The target is shikimate kinase from a marine sediment metagenome.

Target sequence: MVISAFCGTGKSYLCEQSFDLKYIEFECWKYDQSEFPSNYVTDVLSRIGEVDIIFVSTNPMSLNLLIKSGVKVILIYPELQLKDEYLSRYINRCSSYDFIKTLSTYWEIWIRESMANKSCQHVVLTQGQYISDVLSQFIKESK

Starting binder sequence: SNAREARRLETLYRLILVHATVAIDRFQNLIKMGREGKAPKELIARWKELLKKAQEIIEKAEKDDGSKYEKLNEEAKALDKKSADYLKALQ

Modelled complex:
Amino acid sequence: MVISAFCGTGKSYLCEQSFDLKYIEFECWKYDQSEFPSNYVTDVLSRIGEVDIIFVSTNPMSLNLLIKSGVKVILIYPELQLKDEYLSRYINRCSSYDFIKTLSTYWEIWIRESMANKSCQHVVLTQGQYISDVLSQFIKESK
Amino acid sequence: SNAREARRLETLYRLILVHATVAIDRFQNLIKMGREGKAPKELIARWKELLKKAQEIIEKAEKDDGSKYEKLNEEAKALDKKSADYLKALQ
């Protein structure tokens, strides 16, 4: 199962829970940008089938290339109106000022980009929800 | 056996698409930038030739039964690398 999840949806919290699931997370900043996005996507493809969940970046370049390669991706993002709740999540986890400023500045643009995506299954989180609250639905629907 | 071979061929097909798609996108951008910056006509023509080769790799992979996937993947990787090198040279 390949999931592209918006910041603050609870990937770290899922890791801390005693779920009997194996996962890998791929972060774009760890890859040589002169070979990006193919180096990132190639590495993701090499790990499909090795774990239960693969978390991928929301970066449009890598996401769109991964989708075009034929991989089924599930988008998980919050409802548009949850900005203040998510800013509170970032503050509570001690995110940097620059990170919080960036997310506050681009919140609507980035959520609307996810809403407009027609190539992936969408899972929209409501108030107070995290990925762990919806995980069983993915398992049942993904086969 | 057959299931393992089918999985291997599926992975190769995906890799061909990844490398060829990136090459296509970069060569299209190079051609656009070259026209705007009045690059030499020979260079733009070379980029158009490489773009066509990358598009043909996808078409060949779509028609192939898998027997040529390893060769097509090597060709796609070479175009991916070449497109990256050309783009870096402009920066």
């Amino acid at each position: 199962m390949v999931i592209s999840a918006f910041c603050g949806t609870g990937k770290s919290y899922l890791c801390e829970q005693s779920f009997d699931l194996k996962y890998i997370e791929f972060e774009c900043w760890k890859y040589d940008q002169s070979e990006f996005p193919s180096n990132y996507v190639t590495d993701v493809l090499s790990r499909i089938g090795e774990v239960d969940i693969i978390f991928v970046s929301t970066n449009p370049m890598s996401l769109n290339l991964l989708i075009k390669s034929g991989v089924k991706v599930i988008l998980i993002y919050p409802e548009l109106q949850l900005k203040d709740e998510y800013l509170s999540r970032y503050i509570n986890r001690c995110s940097s000022y620059d990170f919080i400023k960036t997310l506050s500045t681009y919140w609507e643009i980035w959520i609307r980009e996810s809403m407009a995506n027609k190539s992936c299954q969408h899972v929209v989180l409501t108030q107070g929800q995290y990925i762990s609250d919806v995980l069983s639905q993915f398992i049942k629907e993904s086969k | 056996s057959n299931a393992r071979e089918a999985r291997r061929l599926e992975t190769l097909y995906r890799l061909i698409l990844v490398h060829a798609t990136v090459a296509i996108d970069r060569f299209q951008n190079l051609i656009k930038m070259g026209r705007e910056g009045k690059a030499p006509k020979e260079l733009i023509a070379r980029w158009k030739e490489l773009l066509k080769k990358a598009q043909e790799i996808i078409e060949k992979a779509e028609k192939d039964d898998g027997s040529k996937y390893e060769k097509l993947n090597e060709e796609a990787k070479a175009l991916d690398k070449k497109s990256a090198d050309y783009l870096k040279a402009l920066q």

Every structure and outcome here comes from a computer prediction, and none has been confirmed by experiment.

## Mutant 1

Problem: What do R7L, R14N and T21F, all in the binder's first helix, do to the starting design?

Solution: Computed binding goes down. The mutations remove two positive charges and add an aromatic ring, but neither design has a reliable placement on the target, so contacts cannot explain the drop. The starting design remains the current lead.

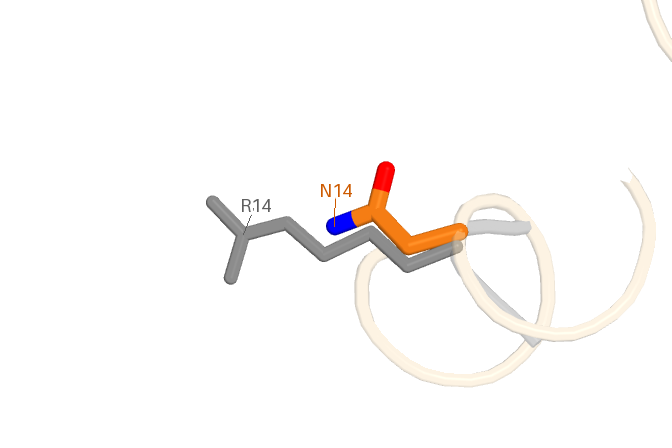
R14N is shown with the old binder laid onto the new pose, the old side chain gray and the new one orange; target residues, blue elsewhere, are too distant to draw. Throughout, dashed lines are the polar contacts of just the one model drawn; the text follows the consensus of the predictions, so the two can differ.

## Mutant 2

Problem: How does the binder respond to polar side chains from T21R and V22Q in helix 1 and A84Q in helix 3?

Solution: These mutations are predicted to diminish binding. The binder still has no well-defined position, leaving no trustworthy contacts to compare, and the mutant is set aside.

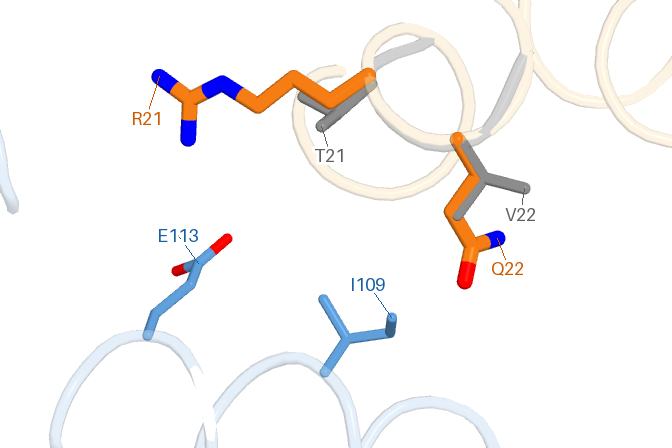
V22Q and T21R appear with target I109 and E113, with the old binder laid onto the new pose.

## Mutant 3

Problem: Does it matter if L15I replaces a helix 1 leucine with its isomer?

Solution: Computed binding goes up, and this mutant becomes the current lead. The binder now takes a definite position, with I15 resting against T42 and L45 on a target helix. Isoleucine branches closer to the backbone than leucine, a shape that may better fit the threonine methyl group and the leucine beside it.

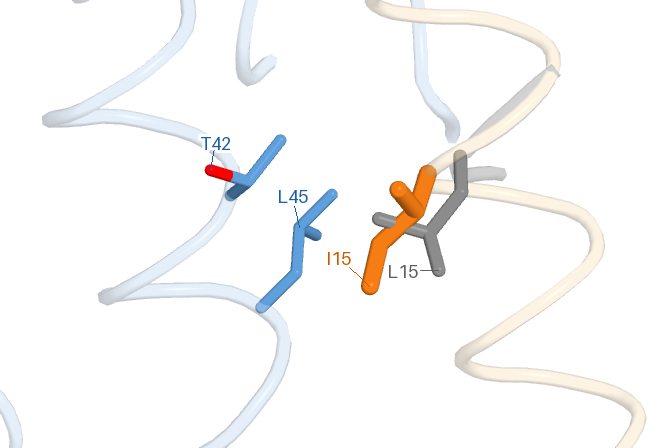
L15I is shown with target T42 and L45.

## Mutant 4

Problem: What follows when I15L in helix 1 is paired with D80S in helix 3?

Solution: Computed binding goes down sharply, and the binder loses its defined placement. In the current lead, I15 meets target T42 and L45 while D80 hydrogen-bonds to target S38. Restoring leucine undoes the previous gain and could be enough to explain the loss, so the effect of the shorter serine is unknown.

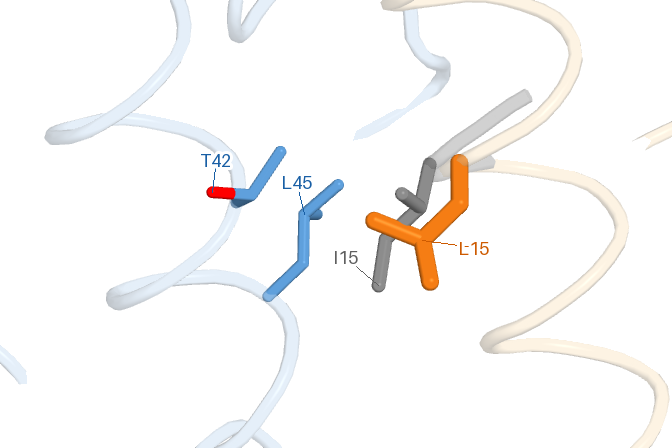
I15L appears beside target T42 and L45.

## Mutant 5

Problem: What is the effect of adding hydrophobic side chains to helix 1 with T11F and R26V?

Solution: The pair is predicted to diminish binding greatly. Binder T11 only grazes target L45 and S46, as R26 does target F36 and P37, yet the mutant cannot be placed reliably. A phenyl ring may be too bulky at the interface edge, or valine may weaken the helix.

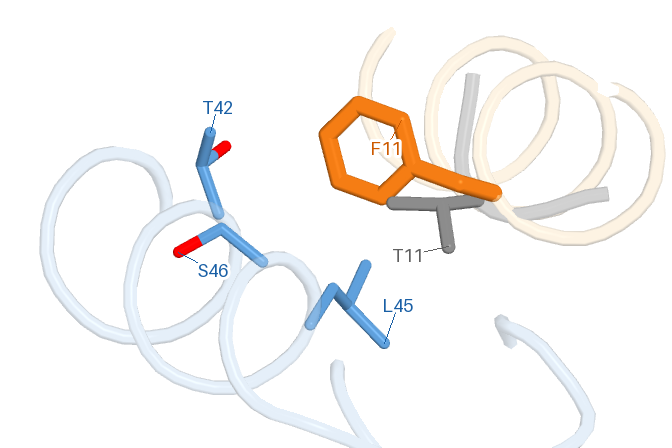
T11F is shown with target T42, L45 and S46.

## Mutant 6

Problem: How does the current lead fare with T21K in helix 1 and K81E in helix 3?

Solution: Computed binding goes far down, with no dependable docking. Binder T21 lies against target L65, whereas K81 has no lasting target contact. A charged lysine may suit that hydrophobic neighbor poorly, though the charge reversal at 81 could also contribute.

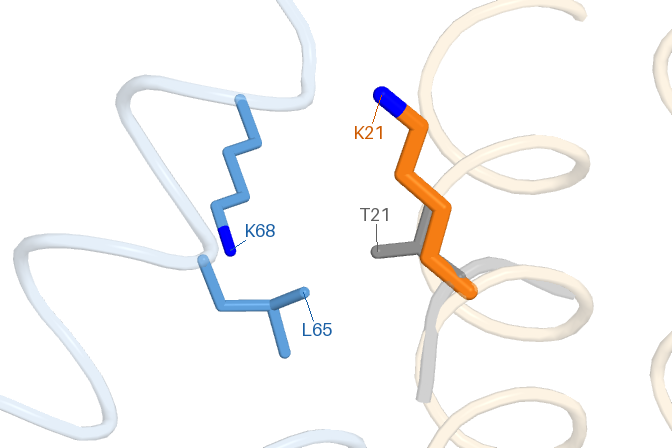
T21K appears with target L65 and K68.

## Mutant 7

Problem: What happens with L17K and V22M in helix 1, together with D80E in helix 3?

Solution: The combination is predicted to boost binding, and all three mutations enter the current lead. Where L17 has no stable partner, K17 leans on target S69 and hydrogen-bonds to its backbone. M22 keeps the valine's contact with target L65 and also reaches P37, while E80 preserves the hydrogen bond to target S38. Binder V18 loses contact with target V41. Longer side chains plausibly widen the interface, but no single mutation can take the credit.

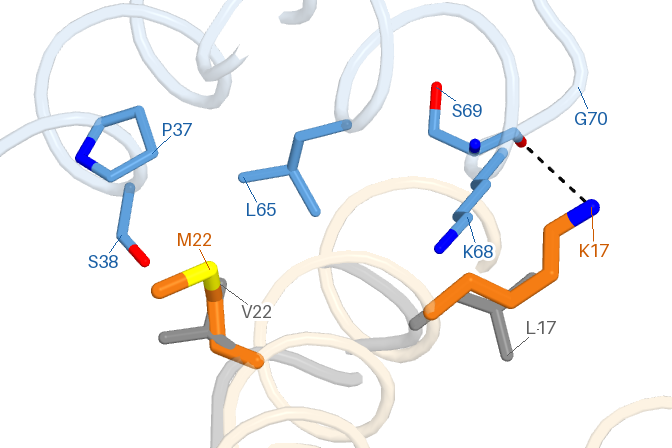
V22M and L17K are shown with target P37, S38, L65, K68, S69 and G70.

## Mutant 8

Problem: Where do I15R, K17L and M22V, all in helix 1, take the design?

Solution: Computed binding goes down steeply, and the placement becomes uncertain. The mutant replaces the side chains that meet target T42 and L45 (I15), S69 (K17), and P37 and L65 (M22). Since an earlier lead docks with L17 and V22, the main suspect is the large, charged arginine on a mostly nonpolar patch.

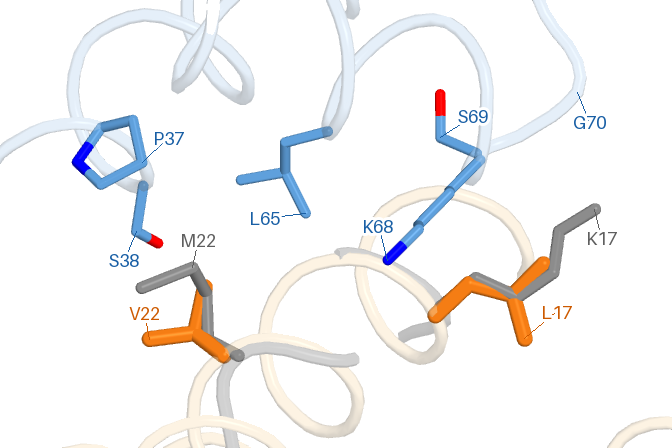
K17L and M22V appear with target P37, S38, L65, K68, S69 and G70.

## Mutant 9

Problem: What does removing a negative charge from helix 3 with E70A do?

Solution: Computed binding stays about the same. Neither glutamate nor alanine makes a lasting target contact here, which probably explains the tolerance. The current lead keeps E70.

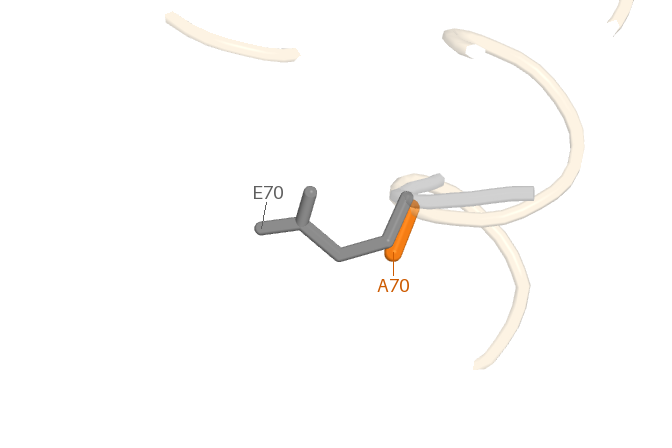
E70A is shown with no target residue near enough to draw.

## Mutant 10

Problem: Does exchanging one basic residue for another with R4K change the prediction?

Solution: Predicted binding is essentially unchanged. The charge near the start of helix 1 is conserved, and neither side chain consistently reaches the target. The mutation is not carried forward.

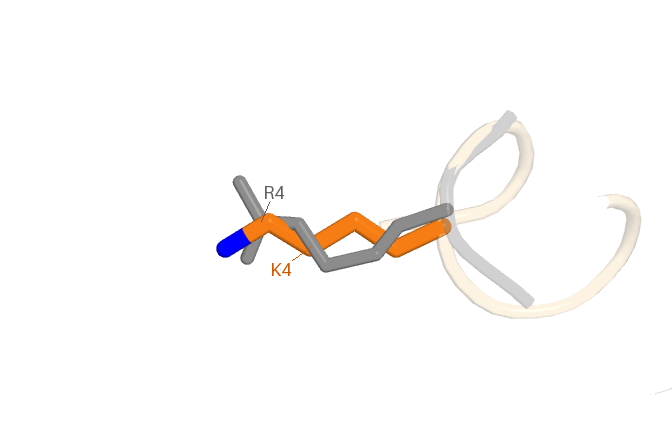
R4K appears with no target residue in drawing range.

## Mutant 11

Problem: How do M22L and D25R, about a turn apart in helix 1, affect the design?

Solution: They are predicted to diminish binding substantially. Binder D25 forms a salt bridge with target K68, which R25 merely brushes. L22 retains the contacts with target P37 and L65 and adds S38, and binder V18 regains target V41. With that packing intact, the likelier cause is the exchange of an attractive charge pair for two positive charges, though D25R is not tested alone.

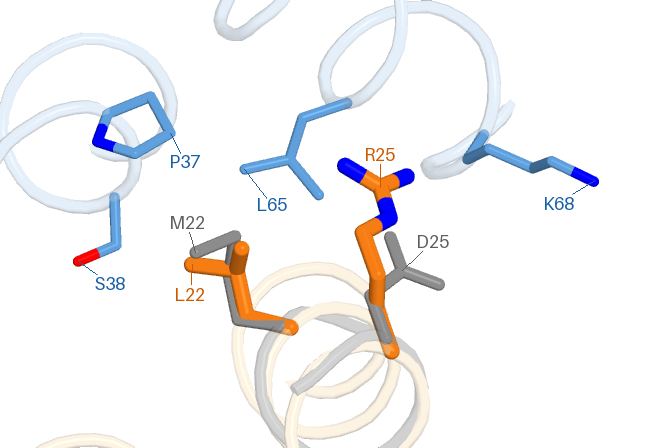
M22L and D25R are shown with target P37, S38, L65 and K68.

## Mutant 12

Problem: What results from R14Q and I15A in helix 1, plus E80R in helix 3?

Solution: Computed binding goes down heavily, and no clear docking remains. In the current lead, R14 lies across target L45, S69 and V71, I15 covers T42 and L45, and E80 hydrogen-bonds to S38. Shorter side chains at 14 and 15 probably give up packing, but their effects cannot be separated from the charge reversal at 80.

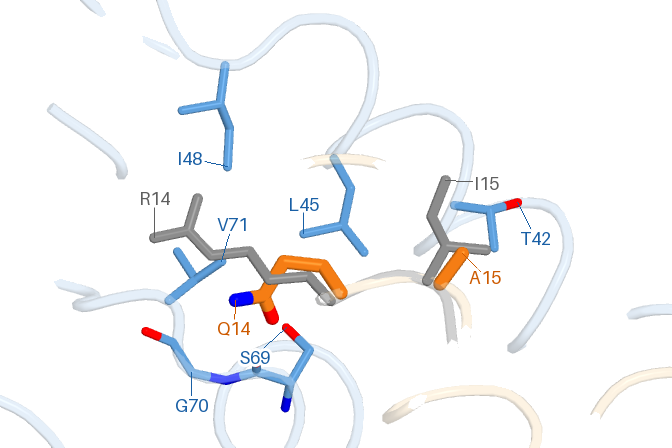
R14Q and I15A, with the mutant laid onto the earlier design's pose, appear with target T42, L45, I48, S69, G70 and V71.

## Mutant 13

Problem: What comes of replacing two alanines, through A3E in helix 1 and A84K in helix 3?

Solution: Computed binding holds roughly level, so the current lead stands. Position 3 has no steady target partner either way, while K84 makes a salt bridge with target E35 that alanine cannot. An exposed charge pair may gain little over the interactions each partner already has with water.

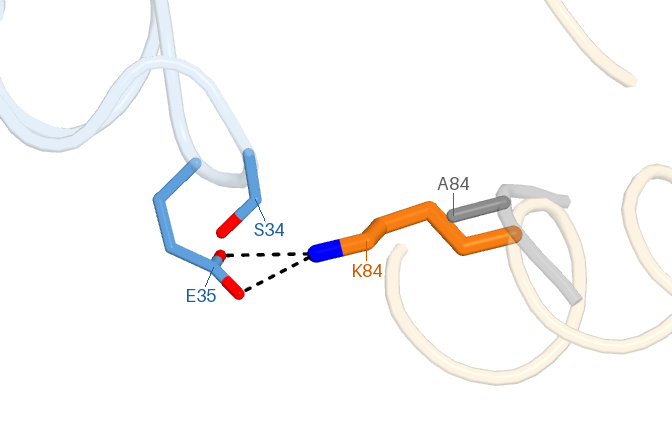
A84K is shown with target S34 and E35.

## Mutant 14

Problem: How does helix 1 respond to T11F, H19L and D25E?

Solution: The set is predicted to diminish binding severely, leaving the binder's position unresolved. Beforehand, T11 lightly touches target L45 and S46, H19 skims S38 and T42, and D25 pairs with K68. T11F now features in two large losses, which hints at crowding, but losing the histidine or lengthening the acid could matter too.

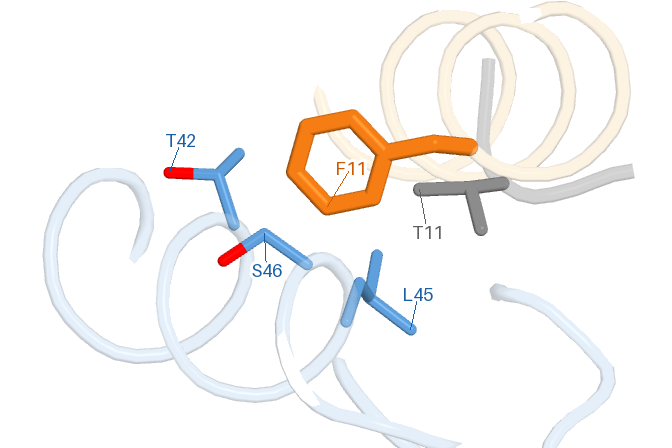
T11F, with the mutant laid onto the earlier design's pose, appears with target T42, L45 and S46.

## Mutant 15

Problem: What do L43D and E62A, both in the binder's second helix, bring about?

Solution: Computed binding goes up, and both mutations join the current lead. Neither position has a lasting target contact before or after, so contacts do not explain the gain. An indirect effect on the binder's fold is possible.

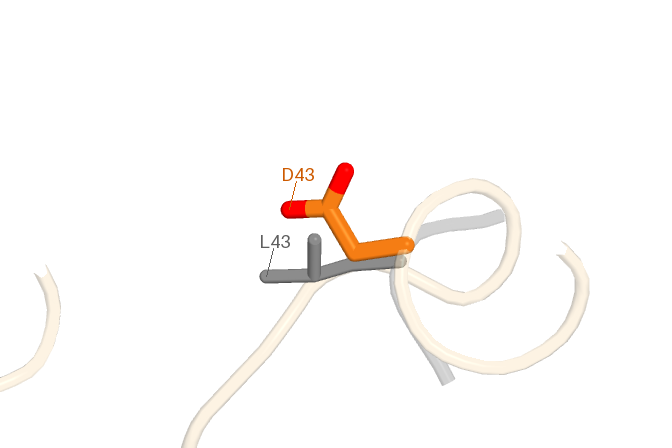
L43D is shown with no target residue close enough to include.

## Mutant 16

Problem: What happens when E80K alone reverses a charge in helix 3?

Solution: Computed binding goes down by a wide margin, although K80 still hydrogen-bonds to target S38. Helix 1 contacts shift: T21 gains target K68, M22 gains target S38, and V18 loses target T42. A hydrogen bond alone therefore seems insufficient, and an acidic side chain may seat the binder more favorably.

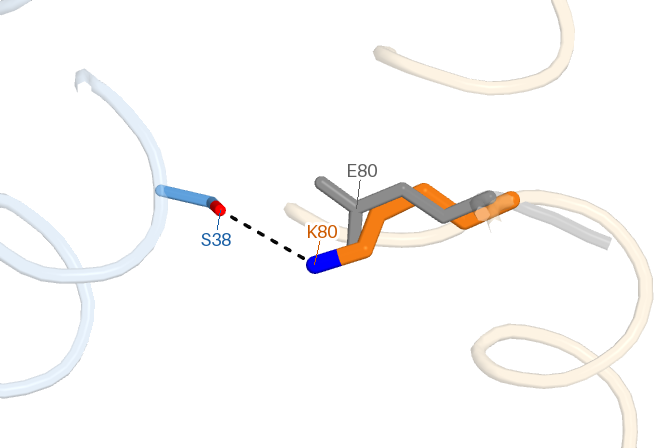
E80K appears beside target S38.

## Mutant 17

Problem: Does N29L, which puts a hydrophobic residue late in helix 1, make a difference?

Solution: There is little change in computed binding. Neither asparagine nor leucine steadily engages the target, so the added nonpolar surface apparently finds no partner there. The current lead retains N29.

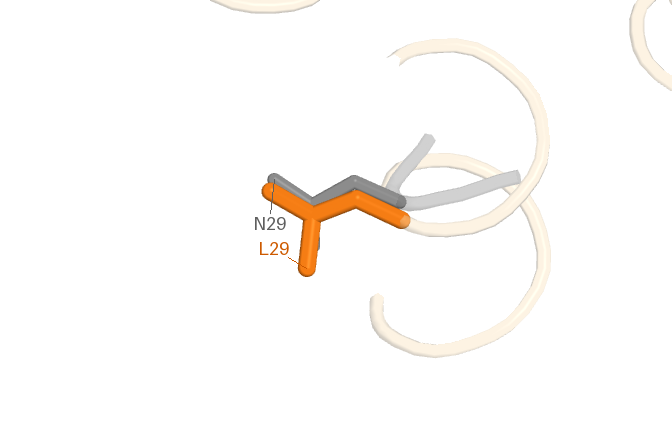
N29L is shown with no target residue near enough to appear.

## Mutant 18

Problem: How do the bulky side chains of R7W, I15Y and V18I fare in helix 1?

Solution: They are predicted to diminish binding drastically, and the mutant finds no reliable position. In the current lead, R7 just reaches target I48 and G49, I15 sits on T42 and L45, and V18 nestles among S38, T42 and L65. Extra volume at 15 or 18 may push the helices apart, although tryptophan could share responsibility.

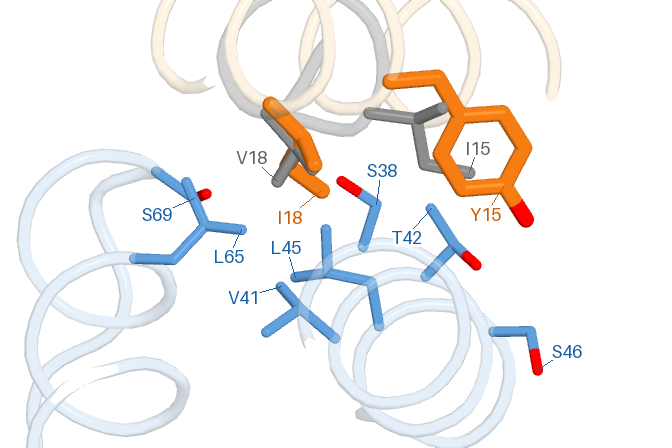
V18I and I15Y appear with target S38, V41, T42, L45, S46, L65 and S69.

## Mutant 19

Problem: What is the outcome of E10R and M22V in helix 1, combined with I58K in helix 2?

Solution: Computed binding is about even, and the current lead is kept. Positions 10 and 58 lack steady target contacts in both designs. V22 holds target L65 but loses P37, while binder V18 picks up target V41. Methionine thus seems dispensable in this combination, perhaps because the neighboring packing adjusts.

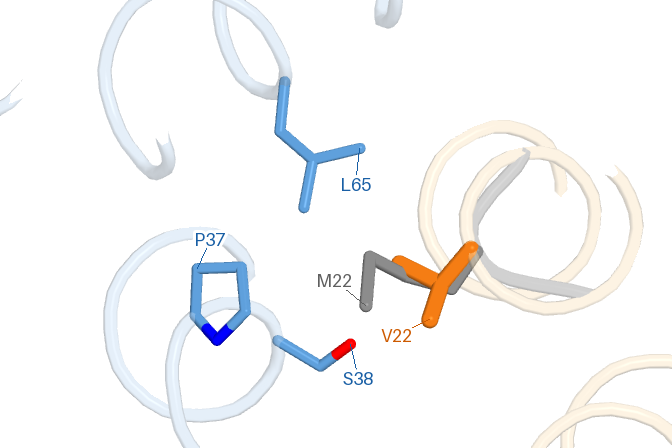
M22V is shown with target P37, S38 and L65.

## What the target asks of a binder

The best design overall is mutant 15, which carries L15I, L17K, V22M, L43D, E62A and D80E. Its predicted binding is far better than that of the starting design, and its interface is modelled with confidence.

Final binder sequence: SNAREARRLETLYRIIKVHATMAIDRFQNLIKMGREGKAPKEDIARWKELLKKAQEIIEKAAKDDGSKYEKLNEEAKALEKKSADYLKALQ

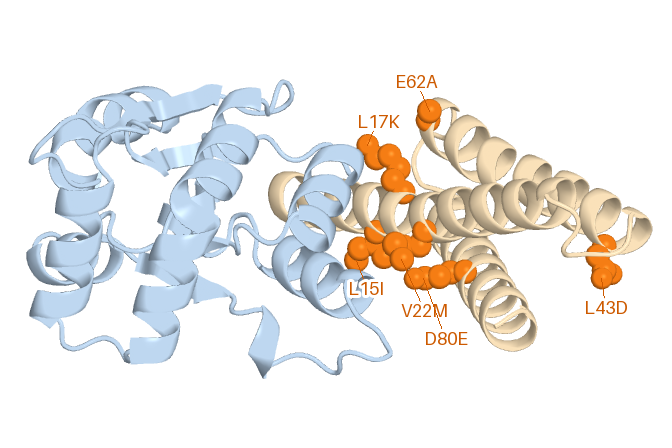
The final complex shows the target in pale blue and the binder in pale orange, with side chains that differ from the start as orange spheres.

The predictions favor a binder helix that lays modestly sized, mostly nonpolar side chains across target T42, L45 and L65. Binder I15 has the clearest support, outperforming even leucine, with V18 and T21 continuing that surface. Position 22 suits a hydrophobic residue against target L65, with methionine also reaching P37, and the long side chain of R14 covers target L45, S69 and V71.

Around this core, the favored design has K17 hydrogen-bonding to the backbone of target S69, D25 opposite target K68, and an acidic residue at 80 meeting target S38. Binder D43 and A62 help as a pair, without a steady contact of their own.

The predictions argue directly against lysine at 80. Combined mutations also suggest avoiding positive charge at 15, 21 or 25, added bulk at 11, 15 or 18, and shorter side chains at 14 or 15.